The starting design is a 78-residue minibinder that lays two helices across a mostly helical face of a bacterial histidine kinase, possibly a single domain of it.

Target: MKNVEQILKSKAEHQTVYAIGPDDSVLDALKLLAEKNIGALPVLEDGQVVGIVSERDYARKLVLKGRSSAATPVREIMSAPVVTVEPKHNLEYCMNLMTNRHLRHLPVVHNGKLLGLLSIGDLVKETIAEQAGLILQLEQYIRGETA

Starting design: MTPAQRELRRLARRSLRRSDQLEAAFIALVDAGQSGADSRASRRRDLRASRRLLRARRSLYRFFDRNDPAFKRGGIKQ

This is the structural model for those sequences.
């Protein structure tokens, strides 16, 4: 079973760790989200993860309330407090944490340093990859036994 | 309310629905795994829900890019 460190390494080929400040505008966050085609950003203040801002927060807390993205700071719509995970946590731990706490994103932090961000989509992709690998291993074992 | 404002709200609501649907599918996937049930159908439902969310999100970002002057910039986005 993969752990968070392994999942992040497999993602590093496709994503850099992006973050935003709590006093940056929601417009700045949206530009970054759209440019990188991602759904959420960790919010950093003085090197610490203080929240998460997401496309969902934008939709719920700004668009449907008729607020201006240029005039609204990230801190006003971000989700806080933040639940984080560490590189040593495994896939099952993260999946259970998301479902039990109704979380859609998990910042990865080690020694106070942000290392990355996991989404539901990331975890689903990993469960599919693990199952495909298991099926291949069983097929190879069956062929070996018949030989 | 302007037609643009109405469309933005519509896209935002659709994105929220897709996000909720993905979370529900994910919870069902986790529950199936814990019970030892065959989770292949659940994983496929999660993948479809994820794709629907991504499409809804992209539509929202494209609309915002077209209709928010502060969001528009000269040059290519990628």
């Amino acid at each position: 079973m993969k752990n968070v460190e392994q999942i992040l390494k497999s993602k590093a080929e496709h994503q850099t760790v992006y973050a935003i400040g709590p006093d940056d505008s929601v417009l700045d966050a949206l530009k970054l989200l759209a440019e990188k085609n991602i759904g959420a950003l960790p919010v950093l203040e003085d090197g610490q993860v203080v929240g998460i801002v997401s496309e969902r927060d934008y939709a719920r807390k700004l668009v449907l309330k008729g607020r201006s993205s240029a005039a609204t700071p990230v801190r006003e719509i971000m989700s806080a407090p933040v639940v984080t995970v560490e590189p040593k946590h495994n896939l099952e731990y993260c999946m259970n944490l998301m479902t039990n706490r109704h979380l859609r994103h998990l910042p990865v932090v080690h020694n106070g340093k942000l290392l990355g961000l996991l989404s539901i989509g990331d975890l689903v992709k990993e469960t599919i990859a693990e199952q495909a690998g298991l099926i291949l291993q069983l097929e190879q074992y069956i062929r070996g036994e018949t030989a | 309310m302007t037609p643009a404002q109405r469309e933005l709200r519509r896209l935002a609501r659709r994105s929220l629905r897709r996000s909720d649907q993905l979370e529900a599918a994910f919870i069902a996937l986790v529950d199936a795994g814990q019970s030892g049930a065959d989770s292949r159908a659940s994983r496929r439902r999660d993948l479809r829900a994820s794709r629907r969310l991504l499409r809804a999100r992209r539509s929202l970002y494209r609309f915002f890019d077209r209709n928010d002057p502060a969001f528009k910039r000269g040059g290519i986005k990628q």

Binder helix 1 runs from target V63 and L64, past target R56 and R104, to a hydrophobic patch that holds binder F26. Helix 2 returns from target I128 toward target E55 and K31. All structures and binding changes here come from calculation, not experiment. Each mutant is made from, and compared with, the best design so far, called the template.

R9W with R13W reduces predicted binding. Both arginines lie against target L64, and with tryptophans there the binder cannot be placed reliably. The rigid rings may fit poorly where flexible chains did.

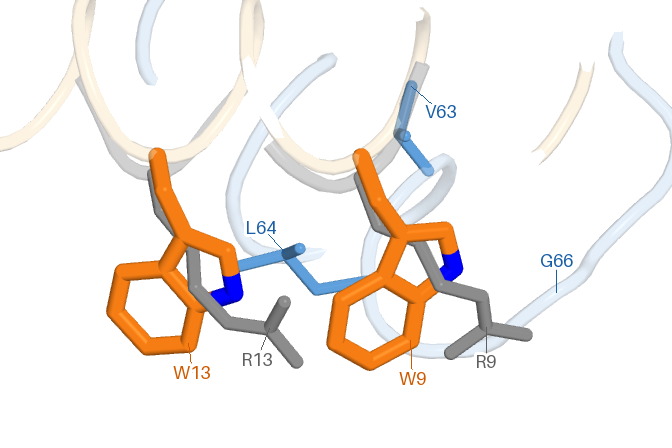
R9W and R13W near target V63 and L64, with old side chains gray, new ones orange and target residues blue. Here and below, any dashes link polar atoms that lie close in one sampled model; the text counts only contacts that most of the models share.

E23K with I27V ranks far worse. Binder E23 forms a salt bridge with target R104 and a hydrogen bond with target H102, while binder I27 touches target T99. The mutant's placement is uncertain. Charge reversal beside an arginine is a likely cause, though the mutations are not separated.

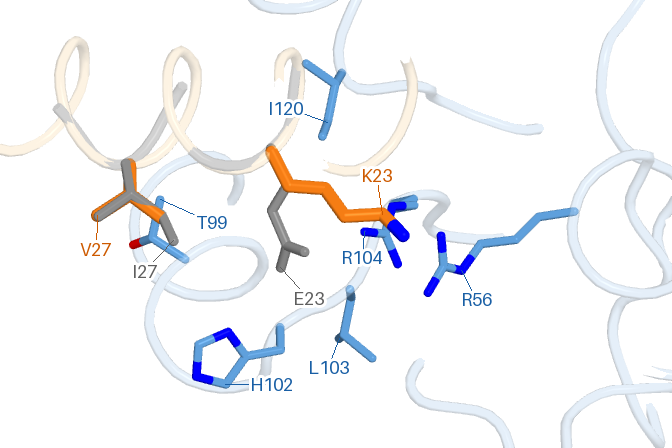
E23K and I27V on the template pose, near target T99, H102 and R104.

R57H is strongly disfavored by the calculation. The arginine rests against target G39 and pairs with target E55, and replacing it is enough to leave the complex poorly defined. Histidine, shorter and mostly neutral, probably cannot keep the salt bridge.

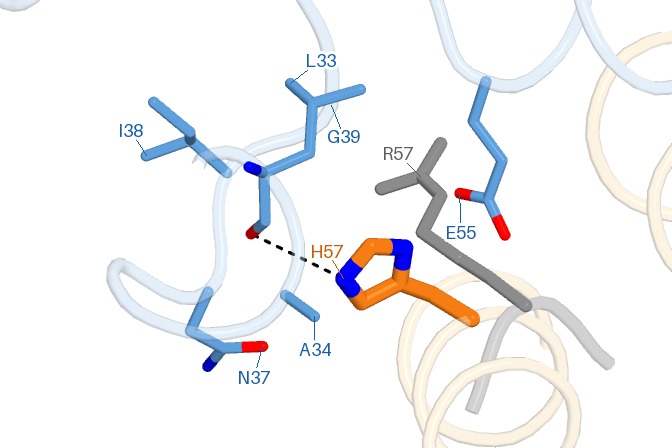
R57H near target G39 and E55.

L22F with Y61L greatly reduces predicted binding. Binder L22 contacts target I120, and binder Y61 lies on target L33, A34 and E55 while hydrogen-bonding to the target I38 backbone. No dependable complex emerges. Leucine lacks tyrosine's ring and hydroxyl, but crowding at position 22 could also matter.

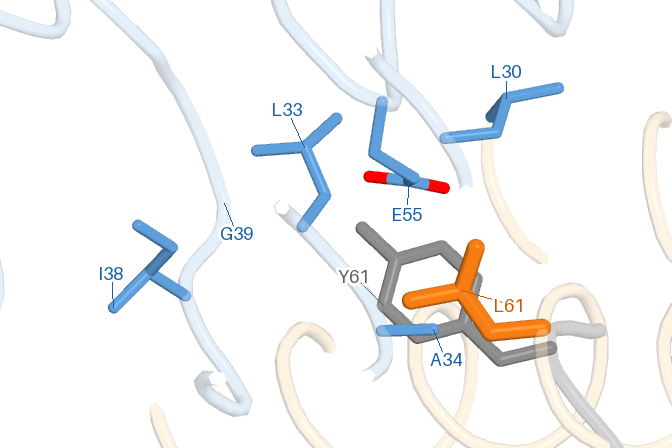
Y61L on the template pose, near target L33, A34 and I38.

A12Y ranks worse. The tyrosine keeps alanine's contacts with target A59 and V63 and adds target Y58, but binder L60 loses target E55 and Y58, and binder R57 loses target G39. The ring seems to gain its contact at the expense of helix 2.

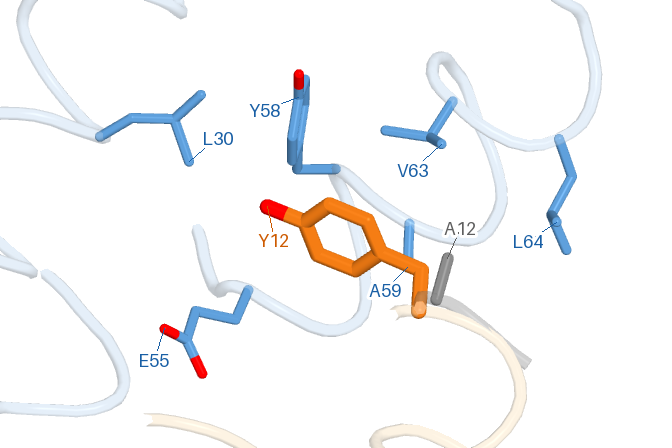
A12Y near target Y58, A59 and V63.

The calculation heavily disfavors D20W with A70Y. Binder D20 bridges to target R56 and R104, and the backbone of binder A70 hydrogen-bonds to target K31. The mutant has no trustworthy pose, but losing an acid between two arginines is plausibly costly.

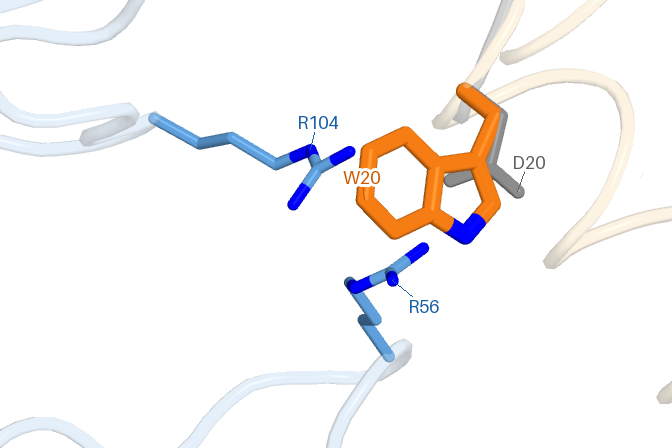
D20W on the template pose, near target R56 and R104.

R43M with D68F ranks far worse. Binder R43 lies along target I128 and Q131, whereas binder D68 only grazes target L27. The new arrangement is unresolved, and the old contacts do not show which mutation is responsible.

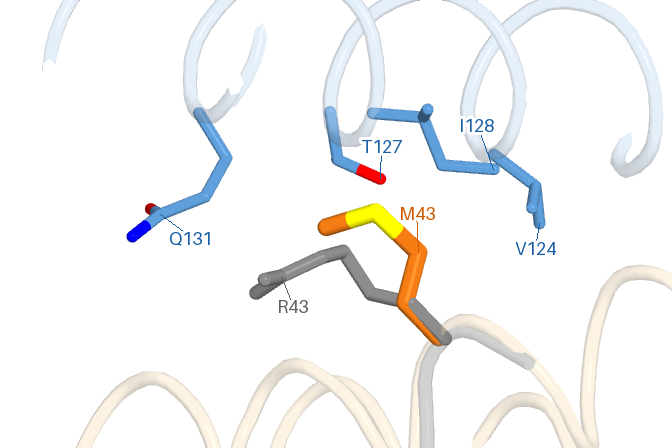
R43M on the template pose, near target I128 and Q131.

With I27M, R57Q and D68S, predicted binding is sharply reduced. The original side chains meet target T99, E55 and, faintly, L27, respectively, and the mutant finds no clear placement. Glutamine cannot form the salt bridge to target E55, which may explain part of the loss.

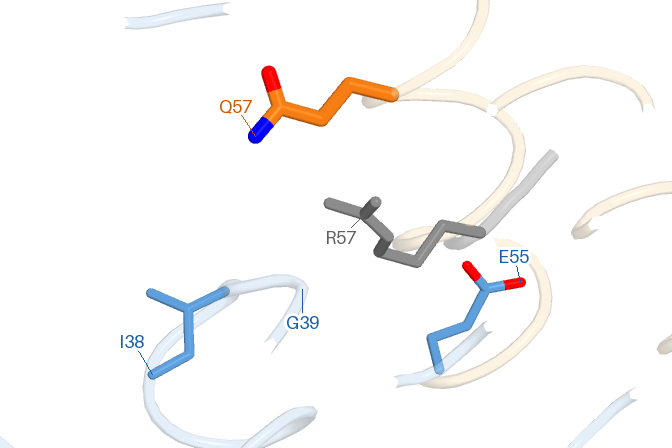
R57Q on the template pose, near target I38, G39 and E55.

I27F alone is disfavored by the calculation. The phenylalanine keeps target T99 and reaches target H102, and binder L29 gains target T127. However, binder E23 loses its hydrogen bond to that histidine, suggesting that the added packing displaces a more useful polar contact.

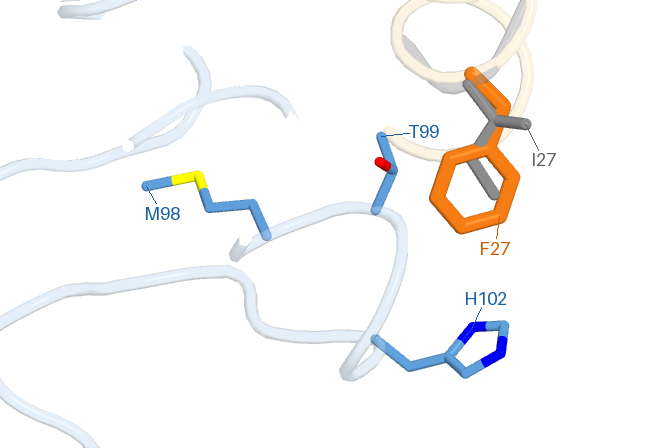
I27F near target T99 and H102.

D20W, R57Q and F71W together rank far worse. They remove the charges that pair with target R56, R104 and E55 and enlarge the ring beside target K31. The binder's position becomes uncertain, plausibly because both helices lose salt bridges.

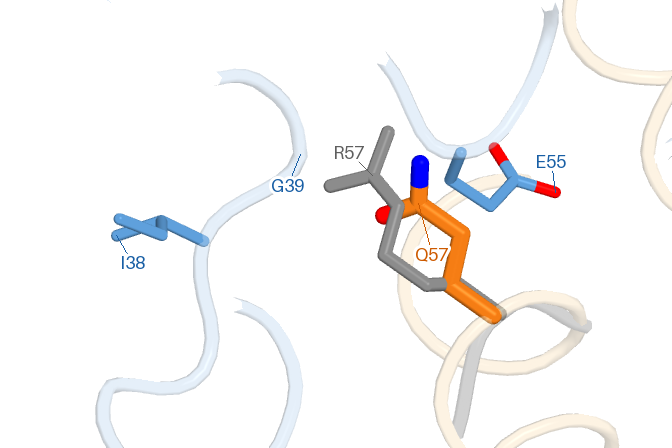
R57Q overlaid on the template pose, beside target G39 and E55.

D68V greatly reduces predicted binding. The aspartate only brushes target L27, yet the mutant cannot be placed with confidence. The interface contacts do not explain this result.

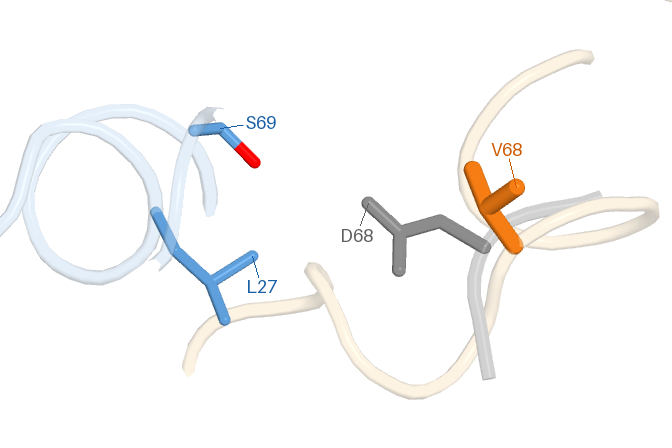
D68V on the template pose, near target L27 and S69.

D46A greatly improves predicted binding and gives a new template. Both side chains touch target V124, but alanine presumably avoids the cost of stripping water from a carboxylate against a nonpolar surface. Binder E23 also gains target I120 and binder L29 gains target T127, consistent with a closer fit.

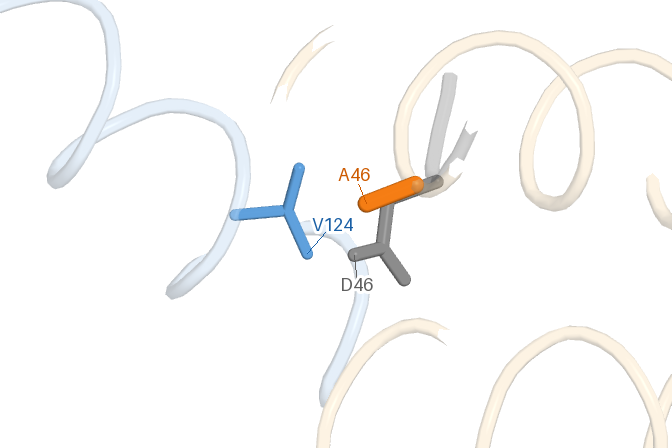
D46A beside target V124.

G33V with K77D ranks better, and both are carried forward. Neither original residue has a steady target contact. Binder V33 now meets target Q131, while binder D77, in the tail, hydrogen-bonds to target S68 and S69 and to the backbone of target S69 and A70. Hydroxyls and backbone amides suit a carboxylate, though either mutation could supply the gain. Binder S39 also picks up a hydrogen bond to target Q131.

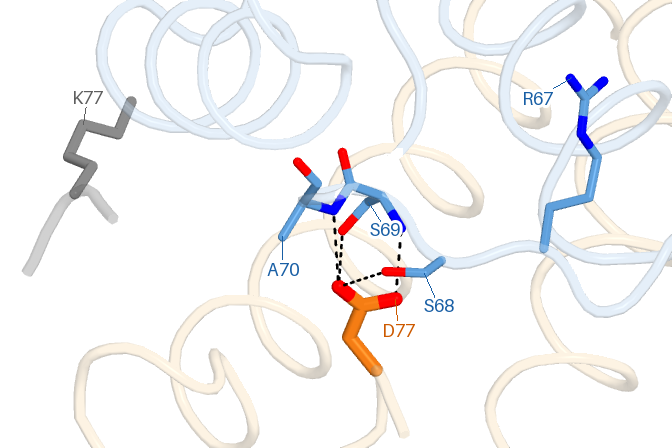
K77D near target S68, S69 and A70, with the old binder laid onto the new pose.

A12V with R43K leaves predicted binding essentially unchanged, so the template stays. Valine adds target L64 to alanine's contacts and lysine retains target I128 and Q131, while binder S39 loses its hydrogen bond. These modest substitutions may be tolerated, or their effects may cancel.

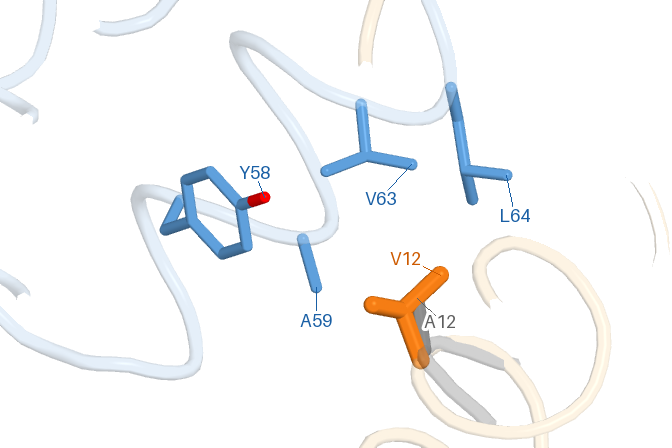
A12V near target A59, V63 and L64.

S39T, R57M and Y61L are strongly disfavored by the calculation. In the template these positions bond to target Q131, E55 and the I38 backbone, respectively. The mutant lacks a reliable pose, probably in part because methionine and leucine cannot make the latter two polar interactions.

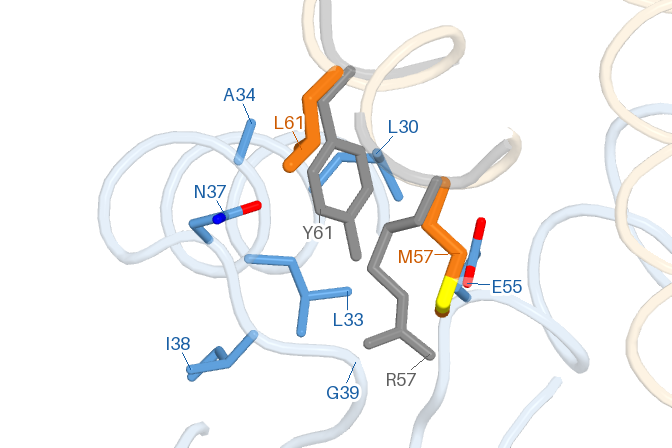
Y61L and R57M on the template pose, near target A34, I38 and E55.

L22V, D65R and D77E improve predicted binding, and this mutant becomes the template. Position 22 still contacts target I120, and position 65 still only skims target A34. The longer binder E77 trades target S68 for a hydrogen bond to target Y58 and packing against target Y58 and L62, while keeping target S69. That reach may help, but no mutant isolates it.

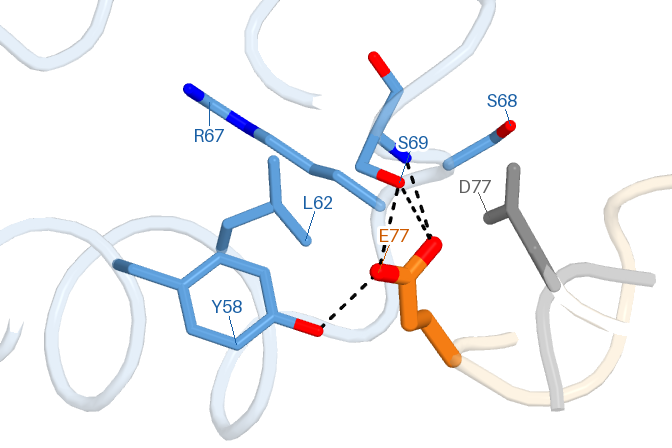
D77E near target Y58, L62 and S69, with the old binder laid onto the new pose.

The combination of L8Q, V30I and G74D ranks worse. Binder Q8 keeps target V63 and adds a hydrogen bond to target Y58, and binder D74 gains a salt bridge to target K31. Against that, binder positions 27 and 30 both lose target T99, and binder E23 loses its bond to target H102. The new polar contacts apparently do not make up for the disturbance along helix 1.

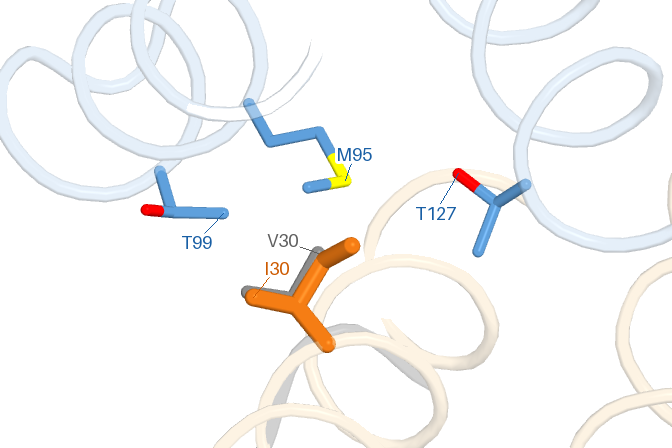
V30I near target M95 and T99.

Predicted binding is reduced by I27L, R65L and K72V. Binder position 27 keeps target T99, binder L65 settles against target A34, and K72V removes a positive charge near target K31. These look harmless or helpful, but the losses elsewhere may outweigh them: binder E23 no longer hydrogen-bonds to target H102, binder A12 leaves target L64, and binder F64 leaves target A34.

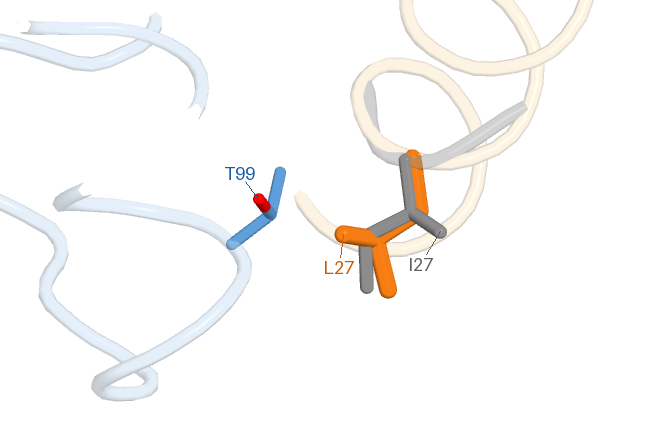
I27L beside target T99.

R43Y with R57D ranks far worse. Tyrosine keeps target I128 and exchanges target Q131 for V124, while aspartate puts a negative charge beside target E55, where there was a salt bridge. The binder shifts, and its S15 loses a hydrogen bond to the same glutamate. Repulsion is a likely contributor, in line with the poor ranking of every mutant that replaces R57.

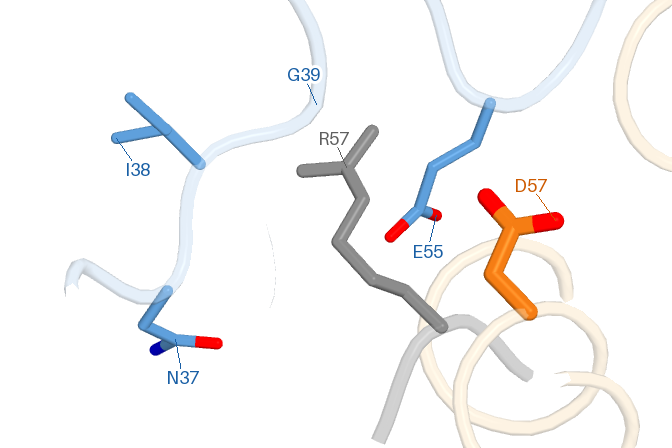
R57D near target G39 and E55.

The best design overall carries L22V, G33V, D46A, D65R and K77E (by way of K77D). It ranks far better than the start, and its interface is predicted with confidence.

Final design: MTPAQRELRRLARRSLRRSDQVEAAFIALVDAVQSGADSRASRRRALRASRRLLRARRSLYRFFRRNDPAFKRGGIEQ

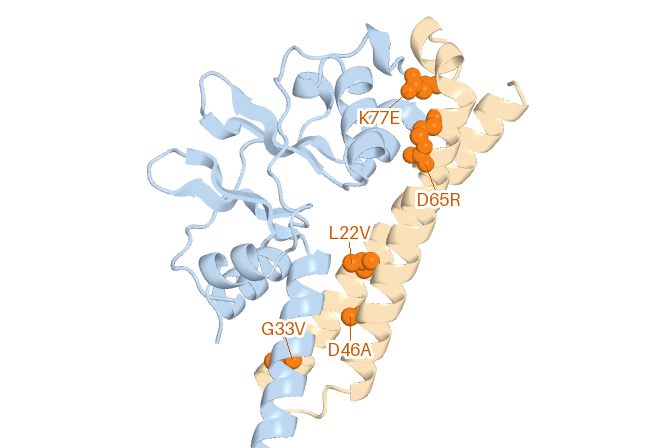
The final complex, with the target pale blue, the binder pale orange and side chains that differ from the start as orange spheres.

The predictions favor a binder that matches the charges at the center of this face: acids at binder positions 20 and 23 for target R56 and R104, and arginine at 57 for target E55. Of these, only R57 is tested alone. Aromatic residues flank that center, with binder F26 among target M95, M98, I120 and V124, binder Y61 bonding to the target I38 backbone, and binder F64 against target L27 and L30. F26 and F64 are never varied, so their roles rest on modelled contacts.

The clearest predicted gain comes from a small nonpolar residue at binder position 46, facing target V124. Valine at 33 and an acid at 77, reaching toward target S69, are favored in combination. The calculations argue against large aromatics at binder positions 12 and 27, paired tryptophans at 9 and 13, and replacing D68 despite its slight contact. They also disfavor the mutants that add contacts while giving up the hydrogen bond from binder E23 to target H102.